# A nanobody interface with a DUF2787 protein

The target is a DUF2787 domain-containing protein from Gammaproteobacteria, and the sequence used may represent a single domain. Its binding site lies mostly on β-strands, which present aromatic, aliphatic and charged side chains, with a small contribution from a loop. The binder is a 126-residue nanobody (VHH).

Target sequence: MVMIEQHYGELSIDDALHSSLEALLNKYNISDNAERLVLNCRQMSYYRHRQGLHPIEVQLKRESTSSPWLVVFFASFSYPDDNSTTVEPELYFHLANRWCYQPDVGSTDLSHPEVQELLSVWMKAFARHLSRNVFDDVQLTMVGTFN

Starting nanobody sequence: QVQLQESGGGLVMTGGSLRLSCAVSGRTYIIEFVAWFRQAPGKEREFVSGMLLVGGNTYSADSVKDRFTISRDKTKNTVYLQMNSLKPEDTAVYYCAAALEFYKPKYSEPSDYDYWGQGTQVTVSS

Here is the predicted structure of the unmutated complex.
Amino acid sequence: MVMIEQHYGELSIDDALHSSLEALLNKYNISDNAERLVLNCRQMSYYRHRQGLHPIEVQLKRESTSSPWLVVFFASFSYPDDNSTTVEPELYFHLANRWCYQPDVGSTDLSHPEVQELLSVWMKAFARHLSRNVFDDVQLTMVGTFN
Amino acid sequence: QVQLQESGGGLVMTGGSLRLSCAVSGRTYIIEFVAWFRQAPGKEREFVSGMLLVGGNTYSADSVKDRFTISRDKTKNTVYLQMNSLKPEDTAVYYCAAALEFYKPKYSEPSDYDYWGQGTQVTVSS
Repeated sequence: MVMIEQHYGELSIDDALHSSLEALLNKYNISDNAERLVLNCRQMSYYRHRQGLHPIEVQLKRESTSSPWLVVFFASFSYPDDNSTTVEPELYFHLANRWCYQPDVGSTDLSHPEVQELLSVWMKAFARHLSRNVFDDVQLTMVGTFN
Repeated sequence: QVQLQESGGGLVMTGGSLRLSCAVSGRTYIIEFVAWFRQAPGKEREFVSGMLLVGGNTYSADSVKDRFTISRDKTKNTVYLQMNSLKPEDTAVYYCAAALEFYKPKYSEPSDYDYWGQGTQVTVSS
């Protein structure tokens, strides 16, 4: 059974999102020696027509095969302008190391109240979308293993 | 999983310039931060300059921030260190390093980097 750490010091993953992510990851056969995972949630219409939800990426790691998974970051992506052919980060919340990226602001400290409020709103929206099954392309990729 | 290869080192006169290159290959999409370190004989490895790959923020040691510039070519997966106004005290082996995770309080700590290149020698003569 997949266990995801919910509490990161004074930060916590939203209850609904935490439950939805654990349920989602439990649908996969995760290798016993997996050390790092990437979850991608997409609506393919965003790529085809520039319409729909912006793509989301979650990275997870664990310190041992018996440890719970830790969220490294939550990120969303968008096309920066009409001429772009690839998406770029639009919001990037690094929970493990307490930083956040926004295009017009740059890298900031995740401990700032305004950033924490933004993260809270973002997590609730993501949880809602997961509960409504609005993503039509959901992939979990193993990107690292223990030696 | 990730390989780093430095190039561009050499012998240069005081006041001269060099550009170092760090070619990053392998599973490059998981790398958050790339940095240059240097080590002079008998000294510890020290941070020179680094770049957060998400968004492009750069960080440089106070001793070099007016003279060295870090940059990136996304299409070649290559990070550069432009070194201008070189001084004899810049003589060192320069190492490229990559971190899977950027951690702002410790970006200058060698122990927080997961992959290292072989190094390239820079010698600044009087």

Residues are numbered sequentially along each chain, without an antibody numbering scheme. All structures and outcomes are in silico predictions, with binding judged from a model's score for the interface. Each mutant is built on, and compared with, the best design so far, called the baseline. Swaps always refer to nanobody residues.

## Around target Trp99 and Ser107

Phe102Arg replaces a CDR3 ring that rests against target Trp99, at a position whose backbone hydrogen-bonds to target Asn97 and Trp99. The mutant is far inferior by the score. It cannot be placed reliably on the target, so its contacts are unknown, but a flexible, charged side chain is probably a poor substitute for an aromatic partner to the indole.

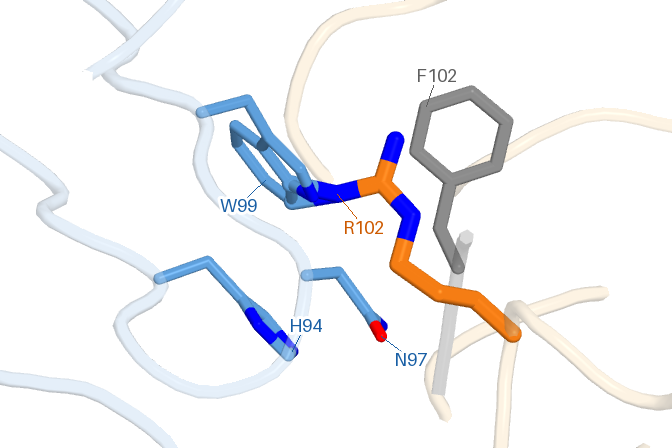
Phe102Arg near target His94, Asn97 and Trp99, with the old side chain in gray, the new one in orange and target residues in blue. The close-ups each come from a single predicted structure, whose polar contacts are dashed; the text follows the consensus of the predictions, so the two can differ.

Asn57His alters a CDR2 residue that only grazes target Gly106 and Ser107. The calculation disfavors the swap. No dependable binding geometry emerges; the imidazole may be too bulky for this edge of the site.

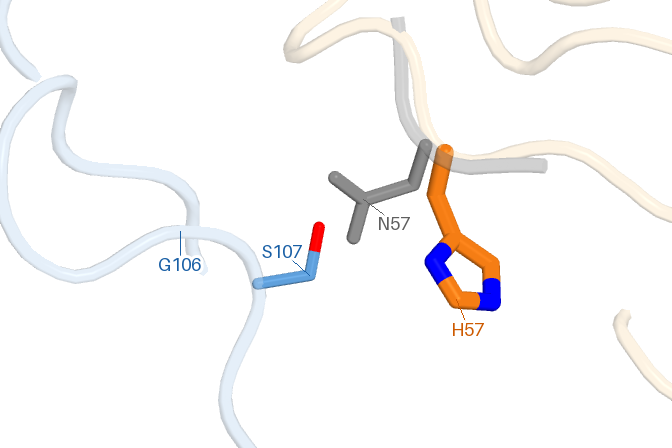
Asn57His beside target Gly106 and Ser107.

Glu32Asp/Leu52Met/Leu100Phe touches all three CDRs. In the baseline, Glu32 hydrogen-bonds to target Tyr92 and His94, Leu52 lies against target Trp99, and Leu100 brushes target Arg36. The combination is predicted to be severely damaging, and the model settles on no clear complex. The shorter aspartate might fail to reach its partners, although either hydrophobic swap could also be responsible.

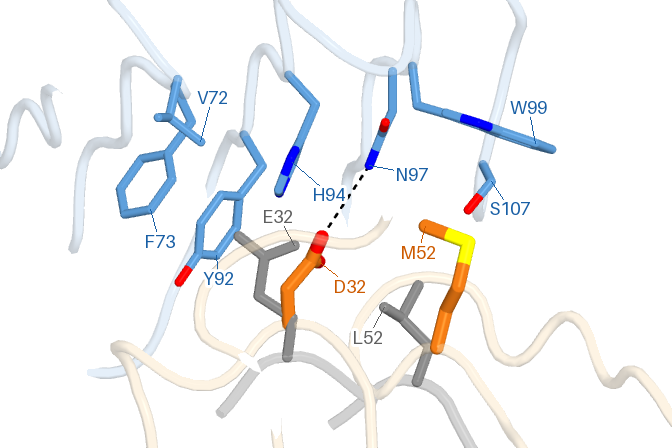
Glu32Asp and Leu52Met among target residues including Tyr92, His94 and Trp99.

## Target Asn97 and the aromatic patch

Tyr103Asn exchanges a CDR3 ring that leans on target Asn97 for a small amide. The modelled interaction gets much stronger, and this mutant becomes the baseline. Asn103 keeps the contact with Asn97, while nanobody Arg27 gains packing against target Val143 and Glu32 against target Tyr92. Since the new contacts appear elsewhere, the smaller residue may let the whole nanobody seat more closely.

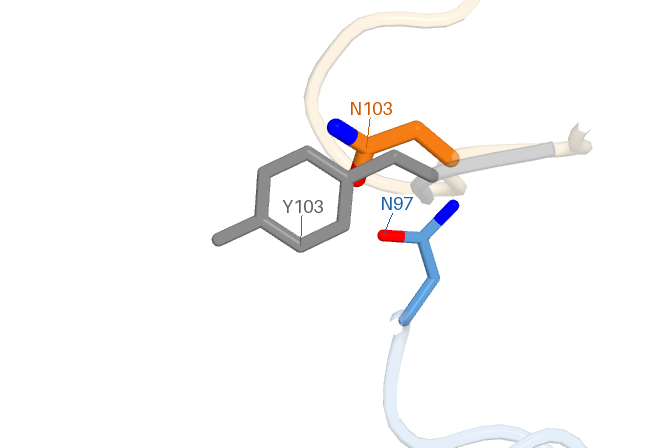
Tyr103Asn next to target Asn97.

Leu52Val/Val54Thr/Phe102Ile changes three hydrophobic residues. Leu52 and Phe102 both contact target Trp99, and Val54 sits against target Pro89, Tyr92 and Tyr101. This mutant is strongly disfavored, and its orientation on the target is unresolved. Shortening one side chain, adding a hydroxyl to another and removing a ring plausibly erodes the nonpolar surface facing the aromatic patch, though the effects cannot be separated here.

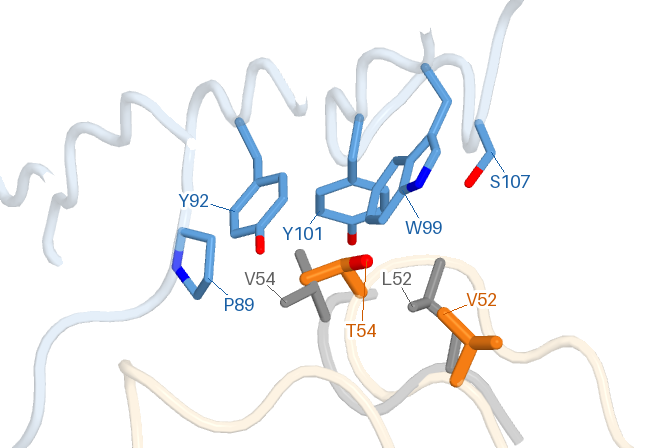
Val54Thr and Leu52Val with target Pro89, Tyr92, Trp99, Tyr101 and Ser107.

In Glu32Gly/Gly55Ser/Asn57Arg, the side chain that engages target Tyr92 and His94 is removed. Two CDR2 residues also grow: Gly55, in slight contact with target Tyr101, and Asn57, at the margin of target Gly106 and Ser107. The score ranks the mutant far below the baseline, with no trustworthy model of the complex. Lost hydrogen bonds and crowding in CDR2 are both possible causes.

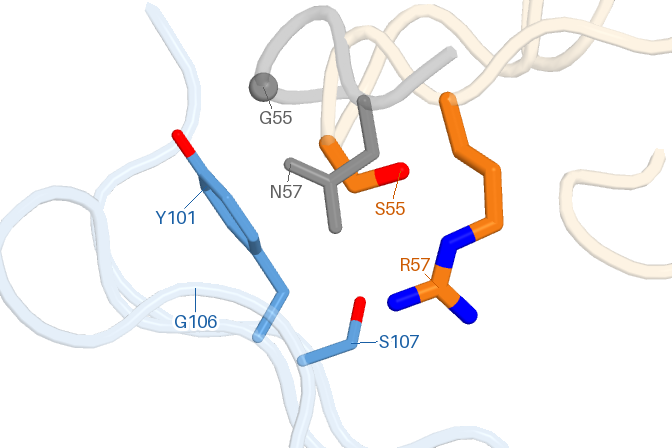
Asn57Arg and Gly55Ser near target Tyr101, Gly106 and Ser107.

## The basic pair and the Ser107 edge

Glu101Asn neutralizes a CDR3 residue that forms salt bridges with target Arg36 and Lys61 and packs against Lys61, Val72 and His94. The swap is predicted to be highly damaging. Asn101 makes only a hydrogen bond to Arg36, and the Glu32 packing on target Tyr92 and the Asn103 packing on target Asn97 both disappear. A shorter, uncharged side chain apparently cannot bridge the two basic residues.

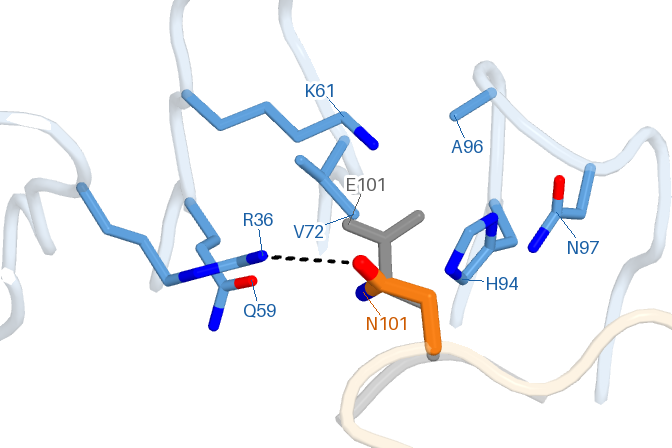
Glu101Asn among target residues including Arg36, Lys61, Val72 and His94.

Asn57Asp puts a charge on the residue that lightly touches target Gly106 and Ser107, with little change in size. The mutant is superior by the score and is carried forward. Asp57 hydrogen-bonds to both the backbone and the side chain of Ser107. A compact carboxylate is a good hydrogen-bond acceptor, and it seems to fit where the larger histidine does not.

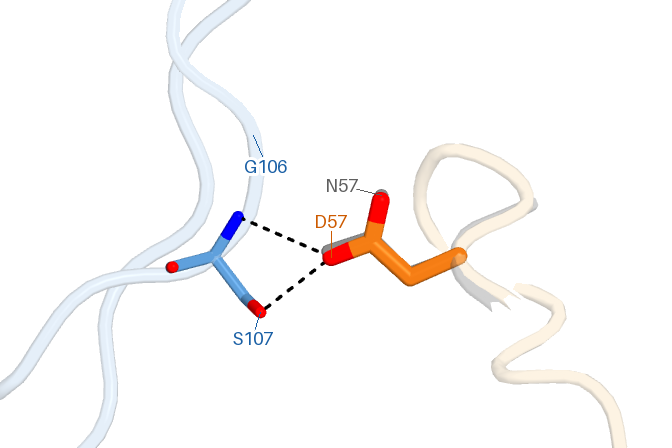
Asn57Asp beside target Gly106 and Ser107.

Leu52Ile/Glu101Asn/Phe102His alters two residues that contact target Trp99, along with the glutamate paired with target Arg36 and Lys61. The modelled interaction becomes far weaker, and no well-defined arrangement is found. Glu101Asn is already very costly alone, so this result says little about isoleucine at 52 or histidine at 102.

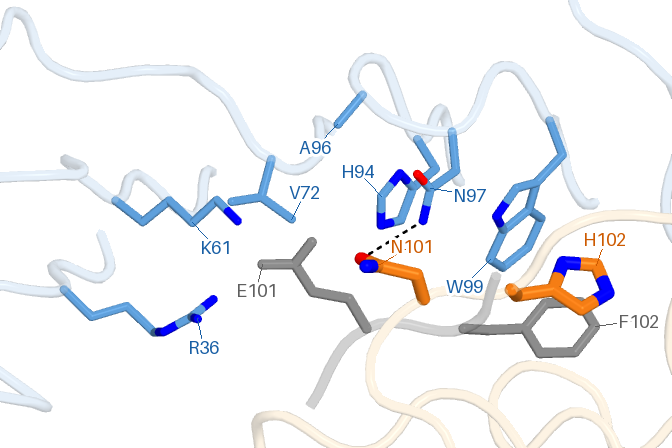
Glu101Asn and Phe102His with target residues including Arg36, Lys61, Asn97 and Trp99.

## Target Arg36, Val143 and the CDR3 contacts

Leu100Trp enlarges a CDR3 residue that has only a glancing contact with target Arg36. It is disfavored by the calculation. Trp100 does pack against Arg36 and target Val143, so the contacts alone do not explain the decline. One possibility is that the indole crowds the region where Arg36 meets nanobody Glu101.

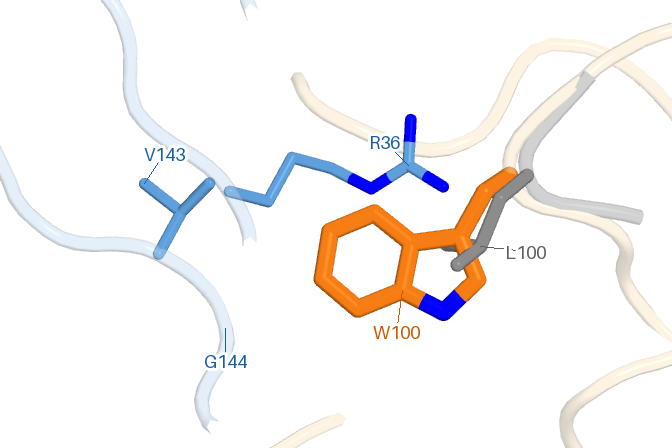
Leu100Trp near target Arg36, Val143 and Gly144.

Ile30Leu/Lys104Pro/Asp112Ser combines a CDR1 swap, at a residue resting on target Val143, with two at CDR3 positions that make no persistent target contact. The set is predicted to be advantageous, and all three swaps enter the baseline. Leu30 stays on Val143, Pro104 now packs against target Trp99, and Ser112 remains away from the target. Nanobody Glu101 also regains a hydrogen bond to target Asn97 seen in the starting design. Proline may stiffen the loop while adding nonpolar contact, but no mutant isolates its contribution.

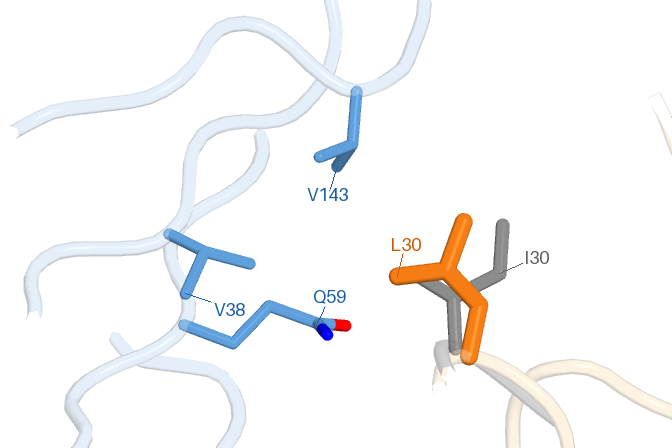
Ile30Leu with target Val38, Gln59 and Val143.

Leu100Met returns to the leucine that skims target Arg36. The swap is predicted to be tolerated, scoring about level with the baseline, which keeps leucine. Methionine makes the same marginal contact, suggesting that this position accepts a medium-sized hydrophobic residue more readily than a bulky one.

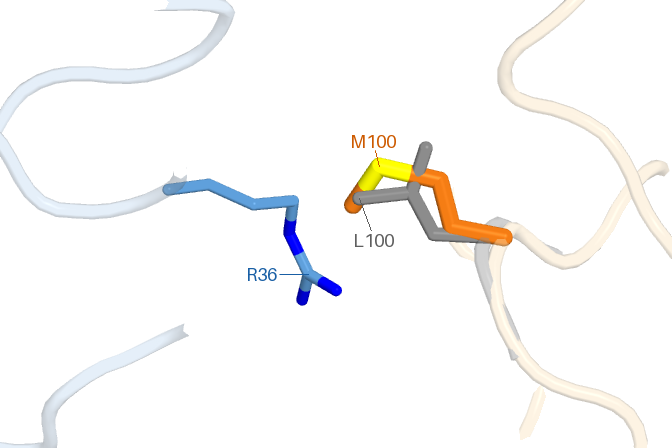
Leu100Met beside target Arg36.

Phe102Ile, now on its own, replaces the ring against target Trp99 with a branched aliphatic group. The mutant is markedly inferior by the score. Ile102 still touches Trp99 and keeps the backbone hydrogen bonds to target Asn97 and Trp99. However, Glu32 no longer packs on target Tyr92, and Glu101 loses its contact with target His94 and its hydrogen bond to Asn97. Hydrophobicity alone seems insufficient: the shape of the phenyl ring may hold the surrounding interface in register.

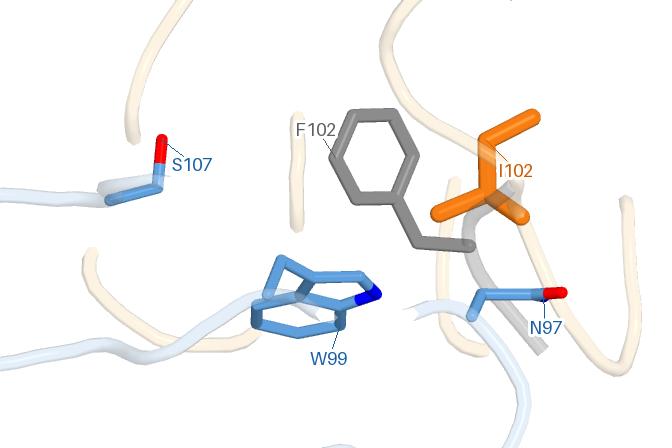
Phe102Ile with target Asn97, Trp99 and Ser107.

## The surface around target Tyr92

Glu32Gly deletes a CDR1 side chain that hydrogen-bonds to target Tyr92 and His94 and, in this baseline, packs against Tyr92 and Trp99. The modelled interaction weakens sharply. Gly32 has no lasting contact with the target. Glutamate probably serves twice here, with its carboxylate accepting hydrogen bonds and its methylene groups lying against the rings, and this loss could also account for the earlier triple mutant containing Glu32Gly.

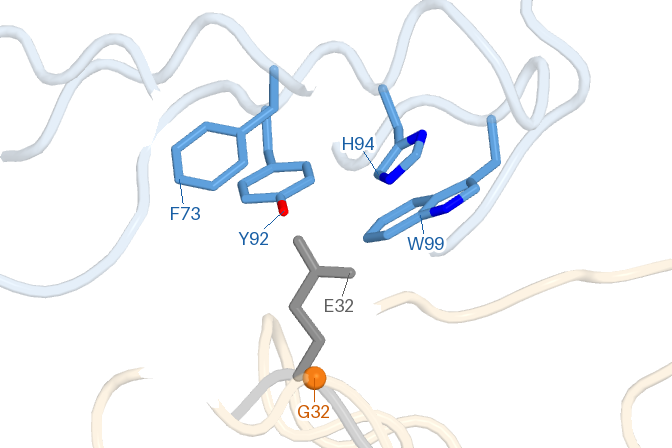
Glu32Gly with target Phe73, Tyr92, His94 and Trp99.

Val54Tyr introduces a ring where a compact CDR2 residue nestles among target Pro89, Tyr92, Trp99 and Tyr101. The calculation strongly disfavors it. Tyr54 reaches only Pro89 and Tyr92, and nanobody Glu32 loses its packing on Tyr92. The space appears to suit valine, whereas the larger residue may push the partners apart.

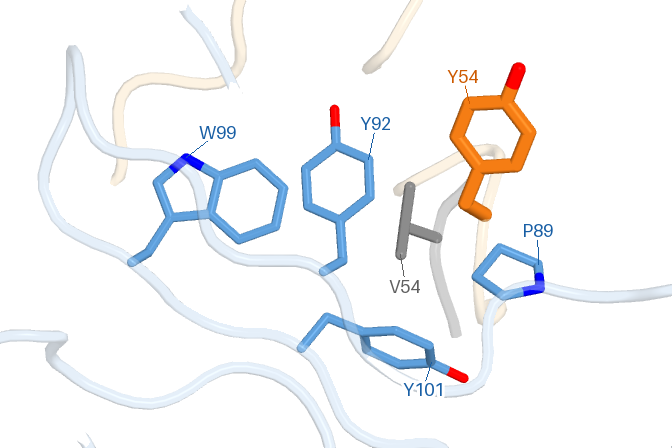
Val54Tyr against target Pro89, Tyr92, Trp99 and Tyr101.

Gly55Phe adds a side chain at the next position, where glycine just meets target Tyr101. The predicted effect is very damaging. Phe55 contacts target Pro89, Tyr92, Trp99 and Tyr101, but Val54 loses Tyr92 and Trp99, and Glu32 no longer packs on Tyr92. The ring seems to compete for a surface that its neighbor already covers. Glycine may also permit a backbone turn that other residues strain.

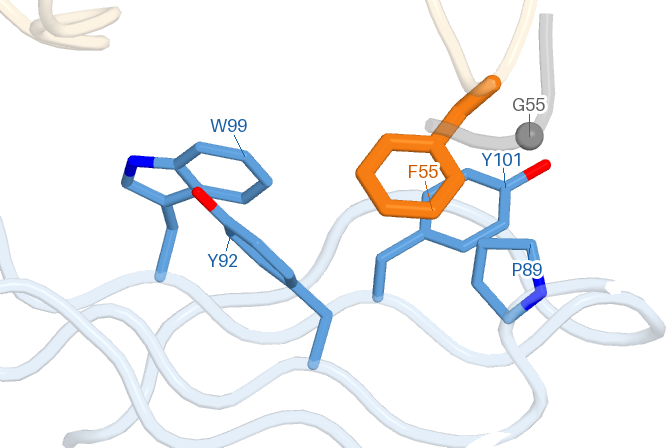
Gly55Phe against target Pro89, Tyr92, Trp99 and Tyr101.

## Contacts across the three loops

Tyr29Arg/Leu52Thr/Glu101Leu changes Tyr29, now only fleetingly in touch with target Val143; Leu52, which lies on target Trp99; and Glu101, the partner of target Arg36 and Lys61. The mutant is far inferior by the score. Arg29 makes no stable contact, Thr52 leaves Trp99 and merely grazes target Ser107, and Leu101 retains only packing against Lys61. The Glu32 packing on target Tyr92 and the Val54 contact with Trp99 are lost too. Removing the salt bridges is a likely contributor, as with Glu101Asn, but the other swaps may share the cost.

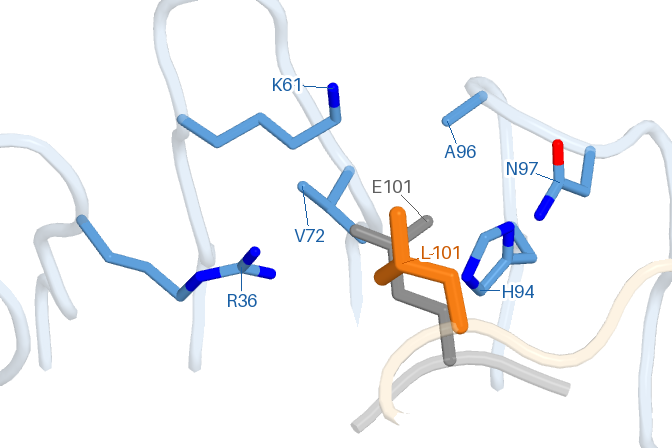
Glu101Leu among target residues including Arg36, Lys61, Val72 and His94.

Arg27Asn/Tyr59Arg/Phe102Ile replaces Arg27, which packs on target Val143 and hydrogen-bonds to its backbone; Tyr59, which brushes target Ser107; and the phenylalanine on target Trp99. The modelled interaction is much weaker. Asn27 loses hold of the target, Arg59 gains a hydrogen bond to Ser107, and Ile102 keeps the local contacts of phenylalanine. Packing is lost between Glu32 and target Tyr92, Val54 and Trp99, and Glu101 and target His94. Phe102Ile alone causes a large decline, so the other two swaps cannot be judged individually.

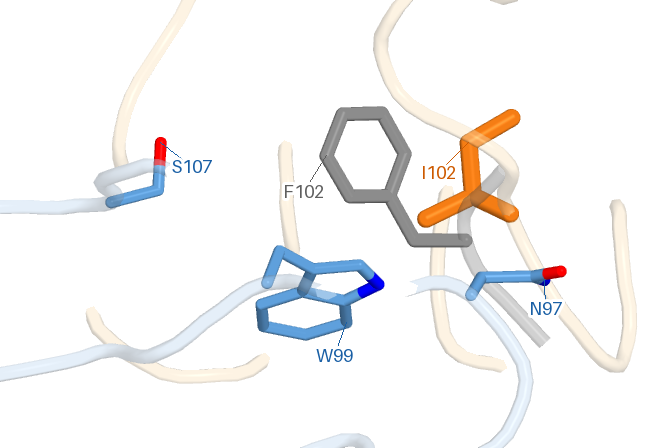
Phe102Ile with target Asn97, Trp99 and Ser107.

## The assembled interface

The best design is Ile30Leu/Asn57Asp/Tyr103Asn/Lys104Pro/Asp112Ser. It is far superior to the starting nanobody by the score, and its interface is predicted with confidence.

Final nanobody sequence: QVQLQESGGGLVMTGGSLRLSCAVSGRTYLIEFVAWFRQAPGKEREFVSGMLLVGGDTYSADSVKDRFTISRDKTKNTVYLQMNSLKPEDTAVYYCAAALEFNPPKYSEPSSYDYWGQGTQVTVSS

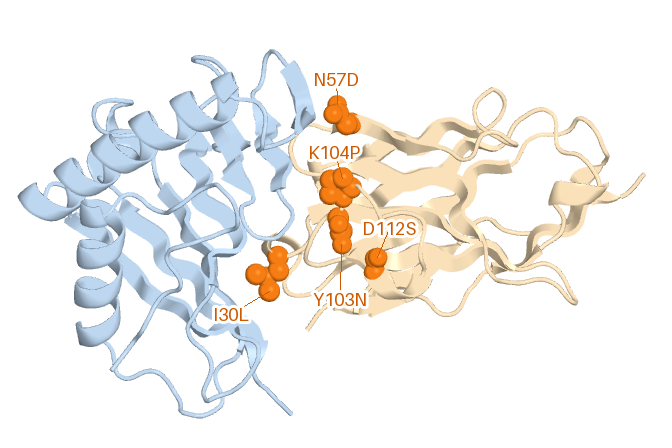
The whole final complex, with the target in pale blue, the nanobody in pale orange and side chains that differ from the start as orange spheres.

The predictions favor a close nonpolar fit around target Trp99, Tyr92, Pro89 and Tyr101. On the nanobody, this means phenylalanine at 102, a compact valine at 54 and glycine at 55. Leu52 and Pro104 also cover Trp99, although neither position is varied alone.

They also favor well-placed carboxylates: Glu101 between target Arg36 and Lys61, Glu32 reaching target Tyr92 and His94, and Asp57 accepting a hydrogen bond from the backbone of target Ser107. Beside target Asn97, a small asparagine at 103 is much preferred to tyrosine. At the periphery, nanobody Arg27 and Leu30 meet target Val143, and framework Lys74 pairs with target Glu88, but their separate importance is untested.

The calculations argue against removing the acidic side chains at 32 and 101, replacing the ring at 102, or placing bulky rings at 54, 55, 57 or 100. At this site, a larger residue can gain contacts of its own and still weaken the predicted binding, so each swap is best judged together with what its neighbors keep or lose.